A tyrosine on a short helix marks one side of the binding site on the target, a helix-turn-helix domain-containing protein. Beside it runs a longer helix lined with nonpolar side chains. A three-helix minibinder of 77 residues lies across both.

Target sequence: MYITIEETAEYLNLPKSYIEELIQQKKIRALFDGEQYLVNKEQFNTHLEQMEKYKQLVEEILNEPIPEDMDVKDED

Starting binder sequence: LSAATRARLLRILMQAAMLLGISSEASGRLPTQRDFINAAERDMRDEGMSAHPVKSWTERDARVVVGEFRRFLRANQ

Folding the sequences together gives this model.
């Protein structure tokens, strides 16, 4: 299934500019239809599955106890 | 780290990991710690966050996250 650059950014949870760079560097496959680039979303299926597993590992690392610090620091 | 800061860092790190995983598959090369930190800082800047939270992690914590990512990519070769 082919989707736009904007839809690809939403699908991968990446900024649109990153998708444009990946296309420019030929790191992802895209077709130009005369108006816009179209991206086959199936090329990302394995990456998305793998990233979900990696996310669990990172969550464990980030959730290590930090006993004193409960505050939110948005201005950092 | 606060719960809100952890959630933001998780999102940032996952975006960096997705980008570098795609790039690694295309190039056949594993990303370095510098590559990962640079990608995460870019993500933070694009969202208007300070890059300081990633750099204010101890280098050990950053190295663990990057090391697990590299191991993960090798296992999926």

Every structure and every effect on binding described here is computed rather than measured. Each design is compared with the parent sequence, meaning the best-ranked binder so far, and its substitutions carry forward only if it ranks higher.

## Arg8Leu

Arg8, in the binder's first helix, has no lasting contact with the target. Would swapping the parent sequence for the Arg8Leu design improve predicted binding? No, it is a lateral move. Leucine does not engage the target either, which probably explains why losing the charge matters so little.

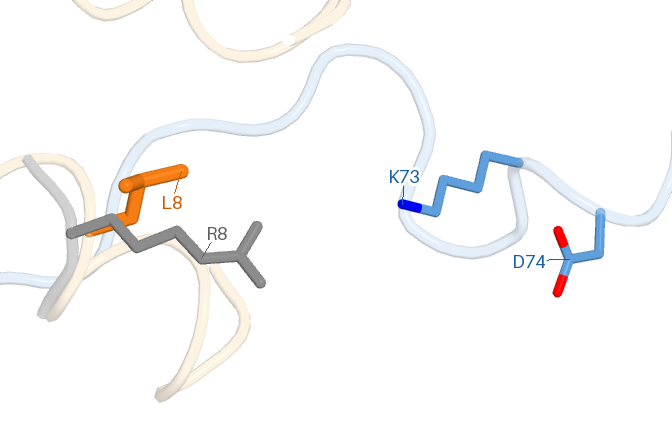
Arg8Leu, with the old side chain in gray, the new one in orange, and target Lys73 and Asp74 in blue. Here and below, any dashes link polar atoms that lie close in one sampled model; the discussion ignores those that don't recur across predictions.

## Met18Ala

Met18, also in the first helix, nestles among target Leu12, Leu14, Leu48 and Met51. Which way does modelled binding move with Met18Ala? Sharply downward. The binder can no longer be placed reliably on the target. Alanine's lone methyl group presumably cannot fill the hydrophobic space that methionine occupies.

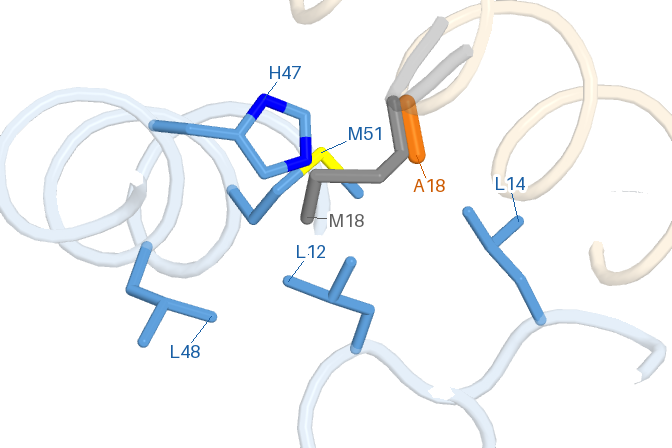
Met18Ala with target Leu12, Leu14, His47, Leu48 and Met51.

## Glu25Ser

Farther along that helix, Glu25 rests against target His47 and hydrogen-bonds to it. Is Glu25Ser expected to enhance or reduce affinity? Neither, so glutamate stays. Serine only grazes the histidine, suggesting that the hydrogen bond adds little, as is common when water can replace a polar partner.

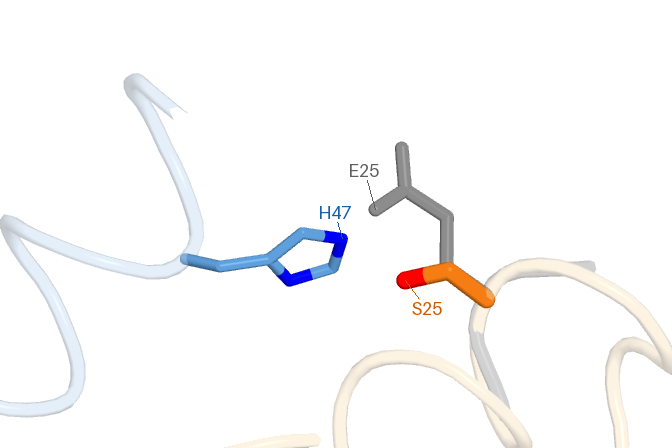
Glu25Ser with target His47.

## Asp61Thr

Asp61, in the binder's third helix, makes no consistent target contact. Would Asp61Thr give a better predicted binder? Yes, and this design becomes the parent sequence.

Threonine meets target Val58 and Ile61, whose nonpolar surfaces probably suit its methyl group better than a carboxylate. The whole binder also shifts. Its Leu9 and Leu13 reach target Leu62 and Val58 respectively, its Ala17 moves from target Tyr54 to Met51, and its Val65 loses a backbone hydrogen bond to Tyr54 and contact with Ile61. The gain may therefore be spread across the interface.

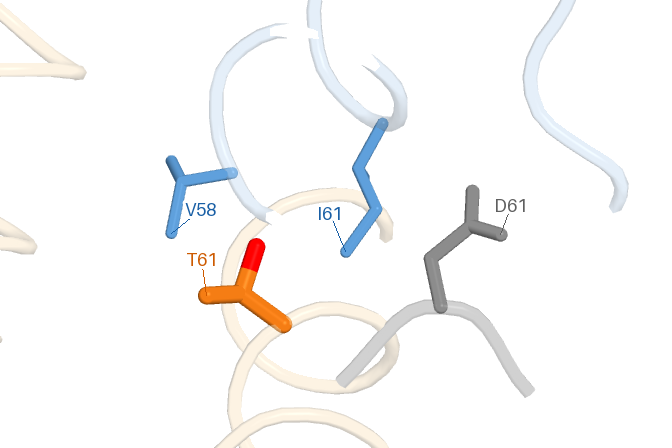
Asp61Thr with target Val58 and Ile61, the old binder laid onto the new pose.

## Trp57Arg and Phe72Tyr

In the third helix, Trp57 lies against target Ile61, Leu62 and Glu64, while Phe72 touches target Thr46 and Gln50. In which direction do Trp57Arg and Phe72Tyr together move computed binding? It holds level, and neither is kept.

Arginine retains the Leu62 contact and forms a salt bridge with target Asp71, while tyrosine keeps phenylalanine's partners. Binder Gln15 also gains a hydrogen bond to the backbone of target Asn13. The new polar contacts may offset the lost packing.

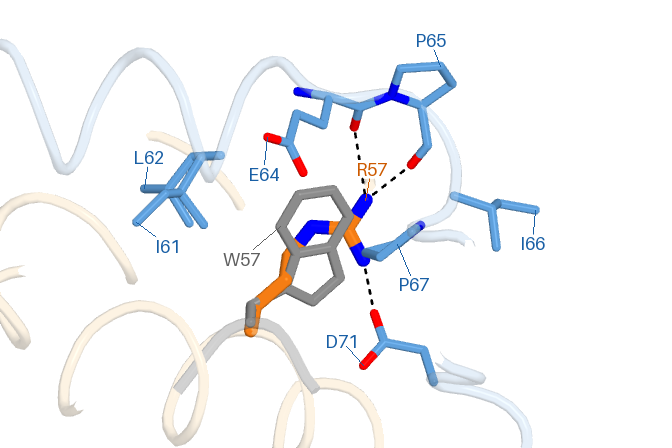
Trp57Arg with target residues including Ile61, Leu62, Glu64 and Asp71.

## Gln15Phe

Gln15, in the first helix, leans on target Leu14. Should we expect Gln15Phe to raise or lower affinity? The prediction is a large drop.

The ring touches target Leu14 and Tyr18, but binder Leu10, Leu19 and Ile22 lose their respective contacts with target Lys55, Leu14 and Leu22. A bulky, rigid group here seems to keep the rest of the helix from settling.

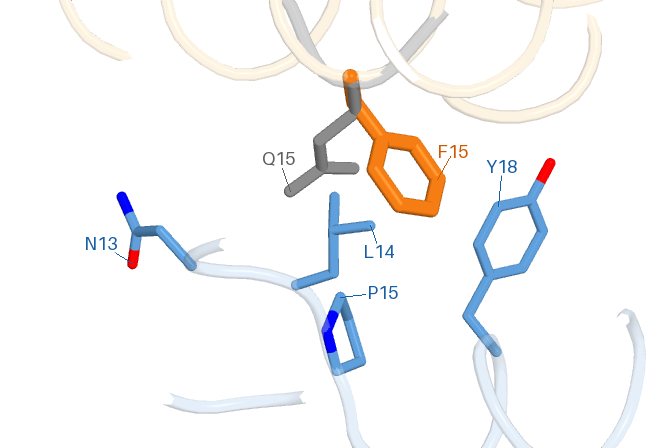
Gln15Phe with target Asn13, Leu14, Pro15 and Tyr18.

## Pro53Arg

Pro53 sits in a binder loop with no regular partner on the target. Would adopting Pro53Arg improve predicted binding? No, it is a sideways step. Arginine finds no stable partner either, so its charge apparently goes unused.

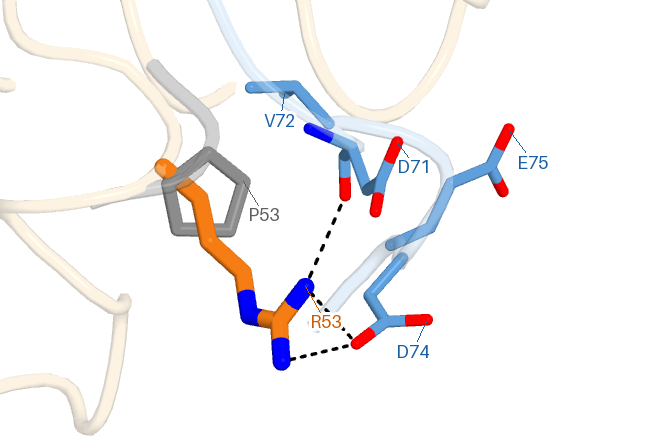
Pro53Arg with target Asp71, Val72, Asp74 and Glu75.

## Leu9Gln and Met14Lys

In the first helix, Leu9 touches target Leu62, and Met14 fits against target Met51, Tyr54 and Lys55. Where does modelled binding go with Leu9Gln and Met14Lys? Steeply down, and no dependable bound arrangement emerges.

Both substitutions put polar groups into nonpolar contacts, and the new lysine could also repel target Lys55. Because they come together, the loss cannot be assigned to either one.

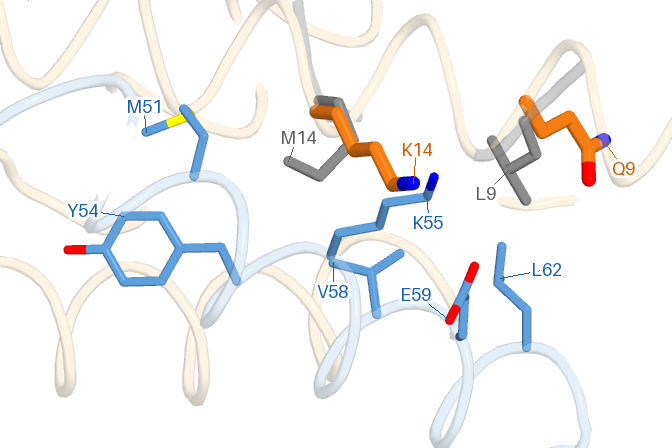
Met14Lys and Leu9Gln laid onto the earlier design's pose, with target Met51, Tyr54, Lys55, Val58, Glu59 and Leu62.

## Gln15Ser and Pro53His

The first helix's Gln15 contacts target Leu14, while the loop's Pro53 remains unengaged. Is Gln15Ser with Pro53His expected to strengthen or weaken binding? It is expected to do neither, and the parent sequence stands.

Serine just brushes target Leu14 and Tyr18, and histidine forms no lasting contact. Binder position 15 appears to tolerate a smaller polar side chain much better than an aromatic one.

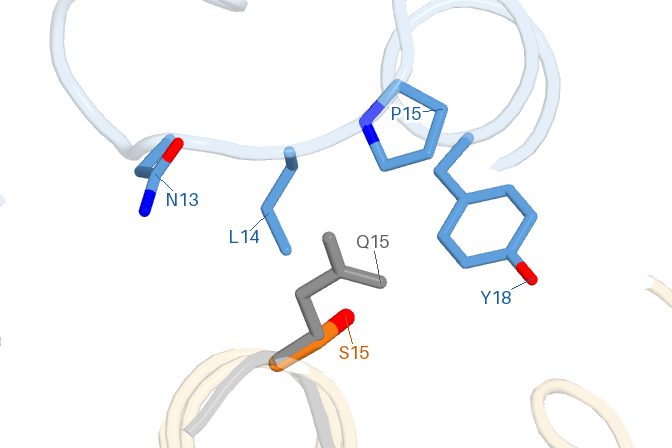
Gln15Ser with target Asn13, Leu14, Pro15 and Tyr18.

## Trp57Arg alone

The third helix's Trp57 covers target Ile61, Leu62 and Glu64. Would Trp57Arg by itself be a predicted upgrade? No, the two designs rank about equally.

Here arginine lies along Leu62 and hydrogen-bonds to the backbone of Ile61. Its hydrocarbon stem and polar tip may together make up for the missing ring.

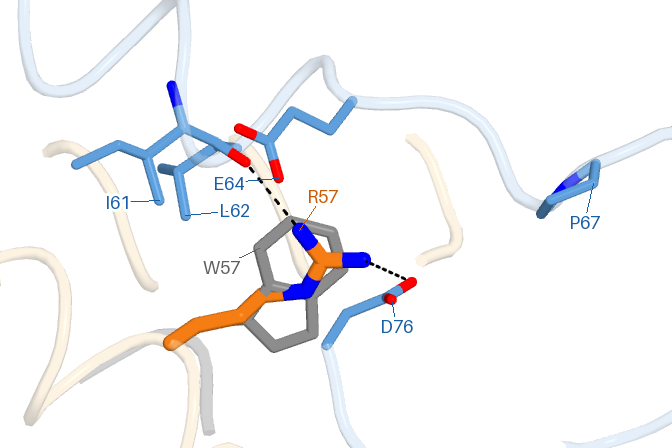
Trp57Arg with target Ile61, Leu62, Glu64, Pro67 and Asp76.

## Glu68Arg

Glu68, in the third helix, forms a salt bridge with target Lys53 and touches target Leu57. Which way does Glu68Arg push computed binding? Downward.

Arginine contacts target Leu57 and Ile61, but the salt bridge is gone and the binder shifts. Its Ala17 trades target Met51 for Tyr54, and its Leu19 and Ile22 part from target Leu14 and Lys27. Reversing the charge near a lysine plausibly costs more than the new contacts return.

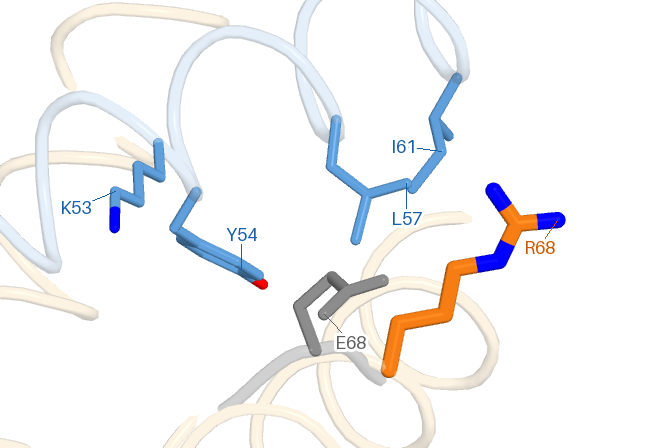
Glu68Arg with target Lys53, Tyr54, Leu57 and Ile61.

## Arg63Gly

Arg63, also in the third helix, makes only glancing contact with target Glu68. Is Arg63Gly predicted to help or hurt affinity? Neither, so arginine stays. Glycine has no target partner, and binder Leu19 slips off target Leu14. The arginine is probably too peripheral to contribute much.

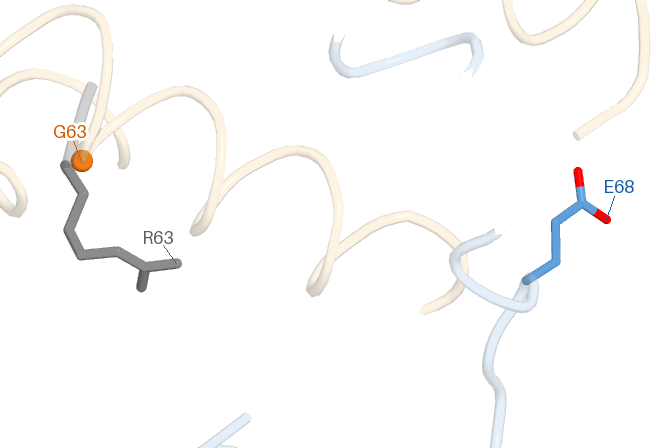
Arg63Gly with target Glu68.

## Thr61Trp

The third helix's Thr61 sits against target Val58 and Ile61. Would switching to Thr61Trp improve modelled binding? No, it is a setback.

Tryptophan reaches target Ile61, Leu62 and Ile66 but leaves Val58. Binder Ala17, Leu19 and Ile22 change contacts just as they do with Glu68Arg. Since threonine outranks both aspartate and tryptophan, this position seems to prefer a compact, uncharged side chain.

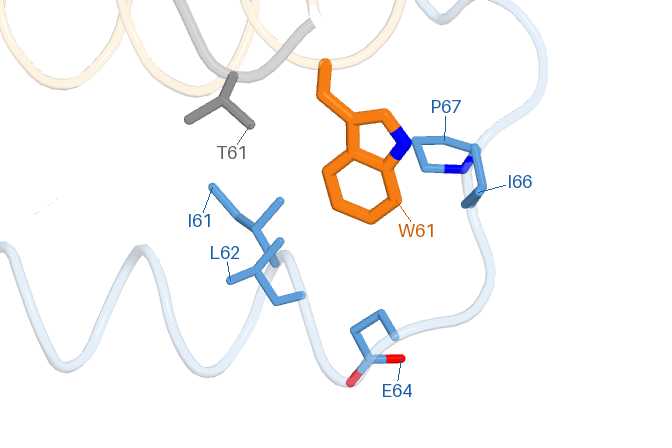
Thr61Trp with target residues including Ile61, Leu62 and Ile66, the old binder laid onto the new pose.

## Phe69Met

Phe69, in the third helix, presses against target Tyr54. In which direction does Phe69Met take predicted binding? Upward, making this the new parent sequence.

Methionine touches the same tyrosine, and its flexible chain may fit the ring more comfortably. Binder Arg6 gains a hydrogen bond to the backbone of target Leu62, while first-helix contacts with target Leu14 and Lys27 are lost. These mixed changes do not clearly explain the gain.

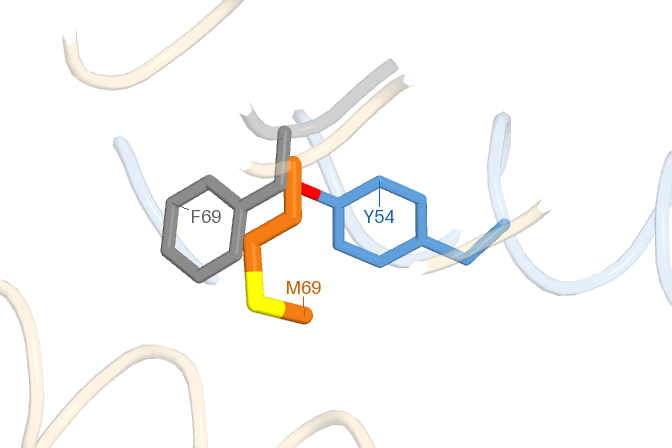
Phe69Met with target Tyr54.

## Asp43Ile

Asp43, in the binder's second helix, touches target Tyr18 and hydrogen-bonds to it. Is Asp43Ile expected to enhance or reduce affinity? It is expected to enhance it greatly, and the substitution joins the parent sequence.

Isoleucine lies against the tyrosine without a hydrogen bond. It probably covers the ring while avoiding the cost of stripping water from a charge. In the first helix, Gln15, Leu19 and Ile22 regain contacts with target Asn13, Leu14 and Lys27, although some neighboring contacts lapse.

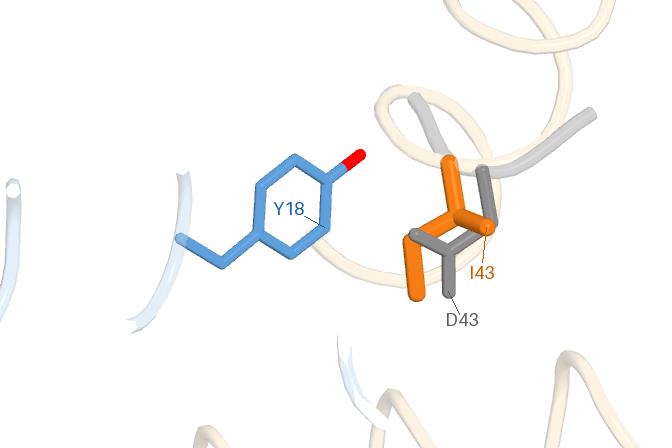
Asp43Ile with target Tyr18.

## Ile43Gln

The second helix's Ile43 now rests on target Tyr18. How does computed binding respond to Ile43Gln? It falls, so isoleucine stays.

Glutamine touches the tyrosine and restores a hydrogen bond to it, but binder Ile22 and Ser23 let go of target Lys27. Both aspartate and neutral glutamine trail isoleucine, which suggests that nonpolar surface matters here beyond simply removing a charge.

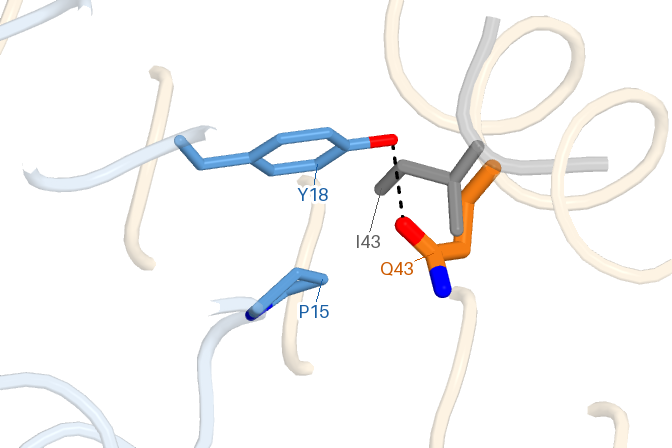
Ile43Gln with target Pro15 and Tyr18.

## Leu13Val and Gly21Phe

In the first helix, Leu13 contacts target Val58 and Leu62, while Gly21 scarcely reaches target His47. Would a design with Leu13Val and Gly21Phe improve predicted binding? Yes, and both are carried forward.

Valine keeps only the Val58 contact, while phenylalanine spreads over target His47, Gln50 and Met51. Binder Ile22 and Trp57 pick up target Ile28 and Val58 respectively, whereas binder Met14 loses Val58 and Met18 loses target Leu12 and Leu48. Filling the space beside glycine is a plausible benefit, but neither substitution is tested alone.

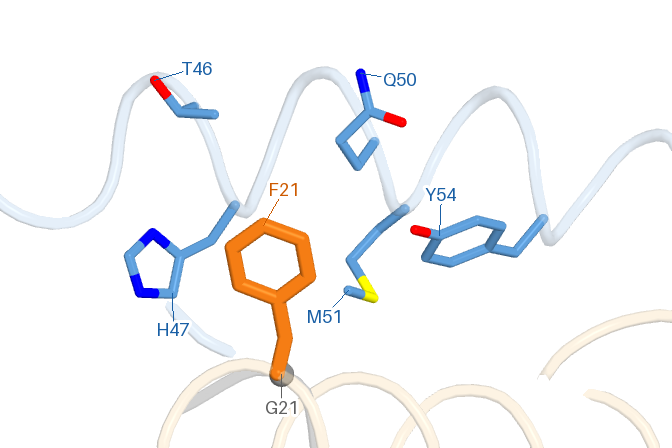
Gly21Phe with target Thr46, His47, Gln50, Met51 and Tyr54.

## What the predictions favor

The best design overall combines Leu13Val, Gly21Phe, Asp43Ile, Asp61Thr and Phe69Met. It ranks far above the start in predicted binding, and its interface is modelled with confidence.

Final binder sequence: LSAATRARLLRIVMQAAMLLFISSEASGRLPTQRDFINAAERIMRDEGMSAHPVKSWTERTARVVVGEMRRFLRANQ

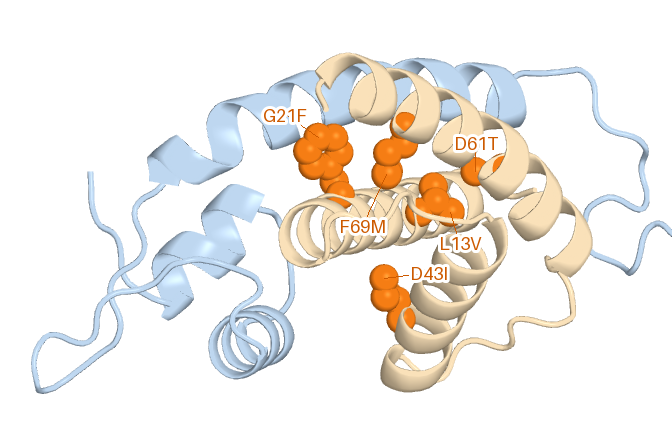
The final complex, with the target in pale blue, the binder in pale orange, and side chains that differ from the start as orange spheres.

The predictions favor a broad hydrophobic face on the binder's first helix. Leu10, Val13, Met14, Ala17, Met18 and Phe21 follow the target's long helix from His47 to Glu59, while binder Leu19 and Ile22 cover the neighboring patch around target Tyr18 and Leu22. Against Tyr18 itself, they favor a nonpolar side chain at binder position 43, with binder Arg42 and Asp46 supplying polar contacts nearby. On the third helix, they prefer compact threonine at 61, methionine at 69, and glutamate over arginine at 68.

Binder positions 8, 25, 53, 57, 63 and 72 accept the substitutions tried with little predicted effect. The predictions argue against cutting Met18 down to alanine, making positions 9 and 14 polar together, placing bulky aromatics at 15 or 61, or trading the nonpolar contact at 43 for a hydrogen bond.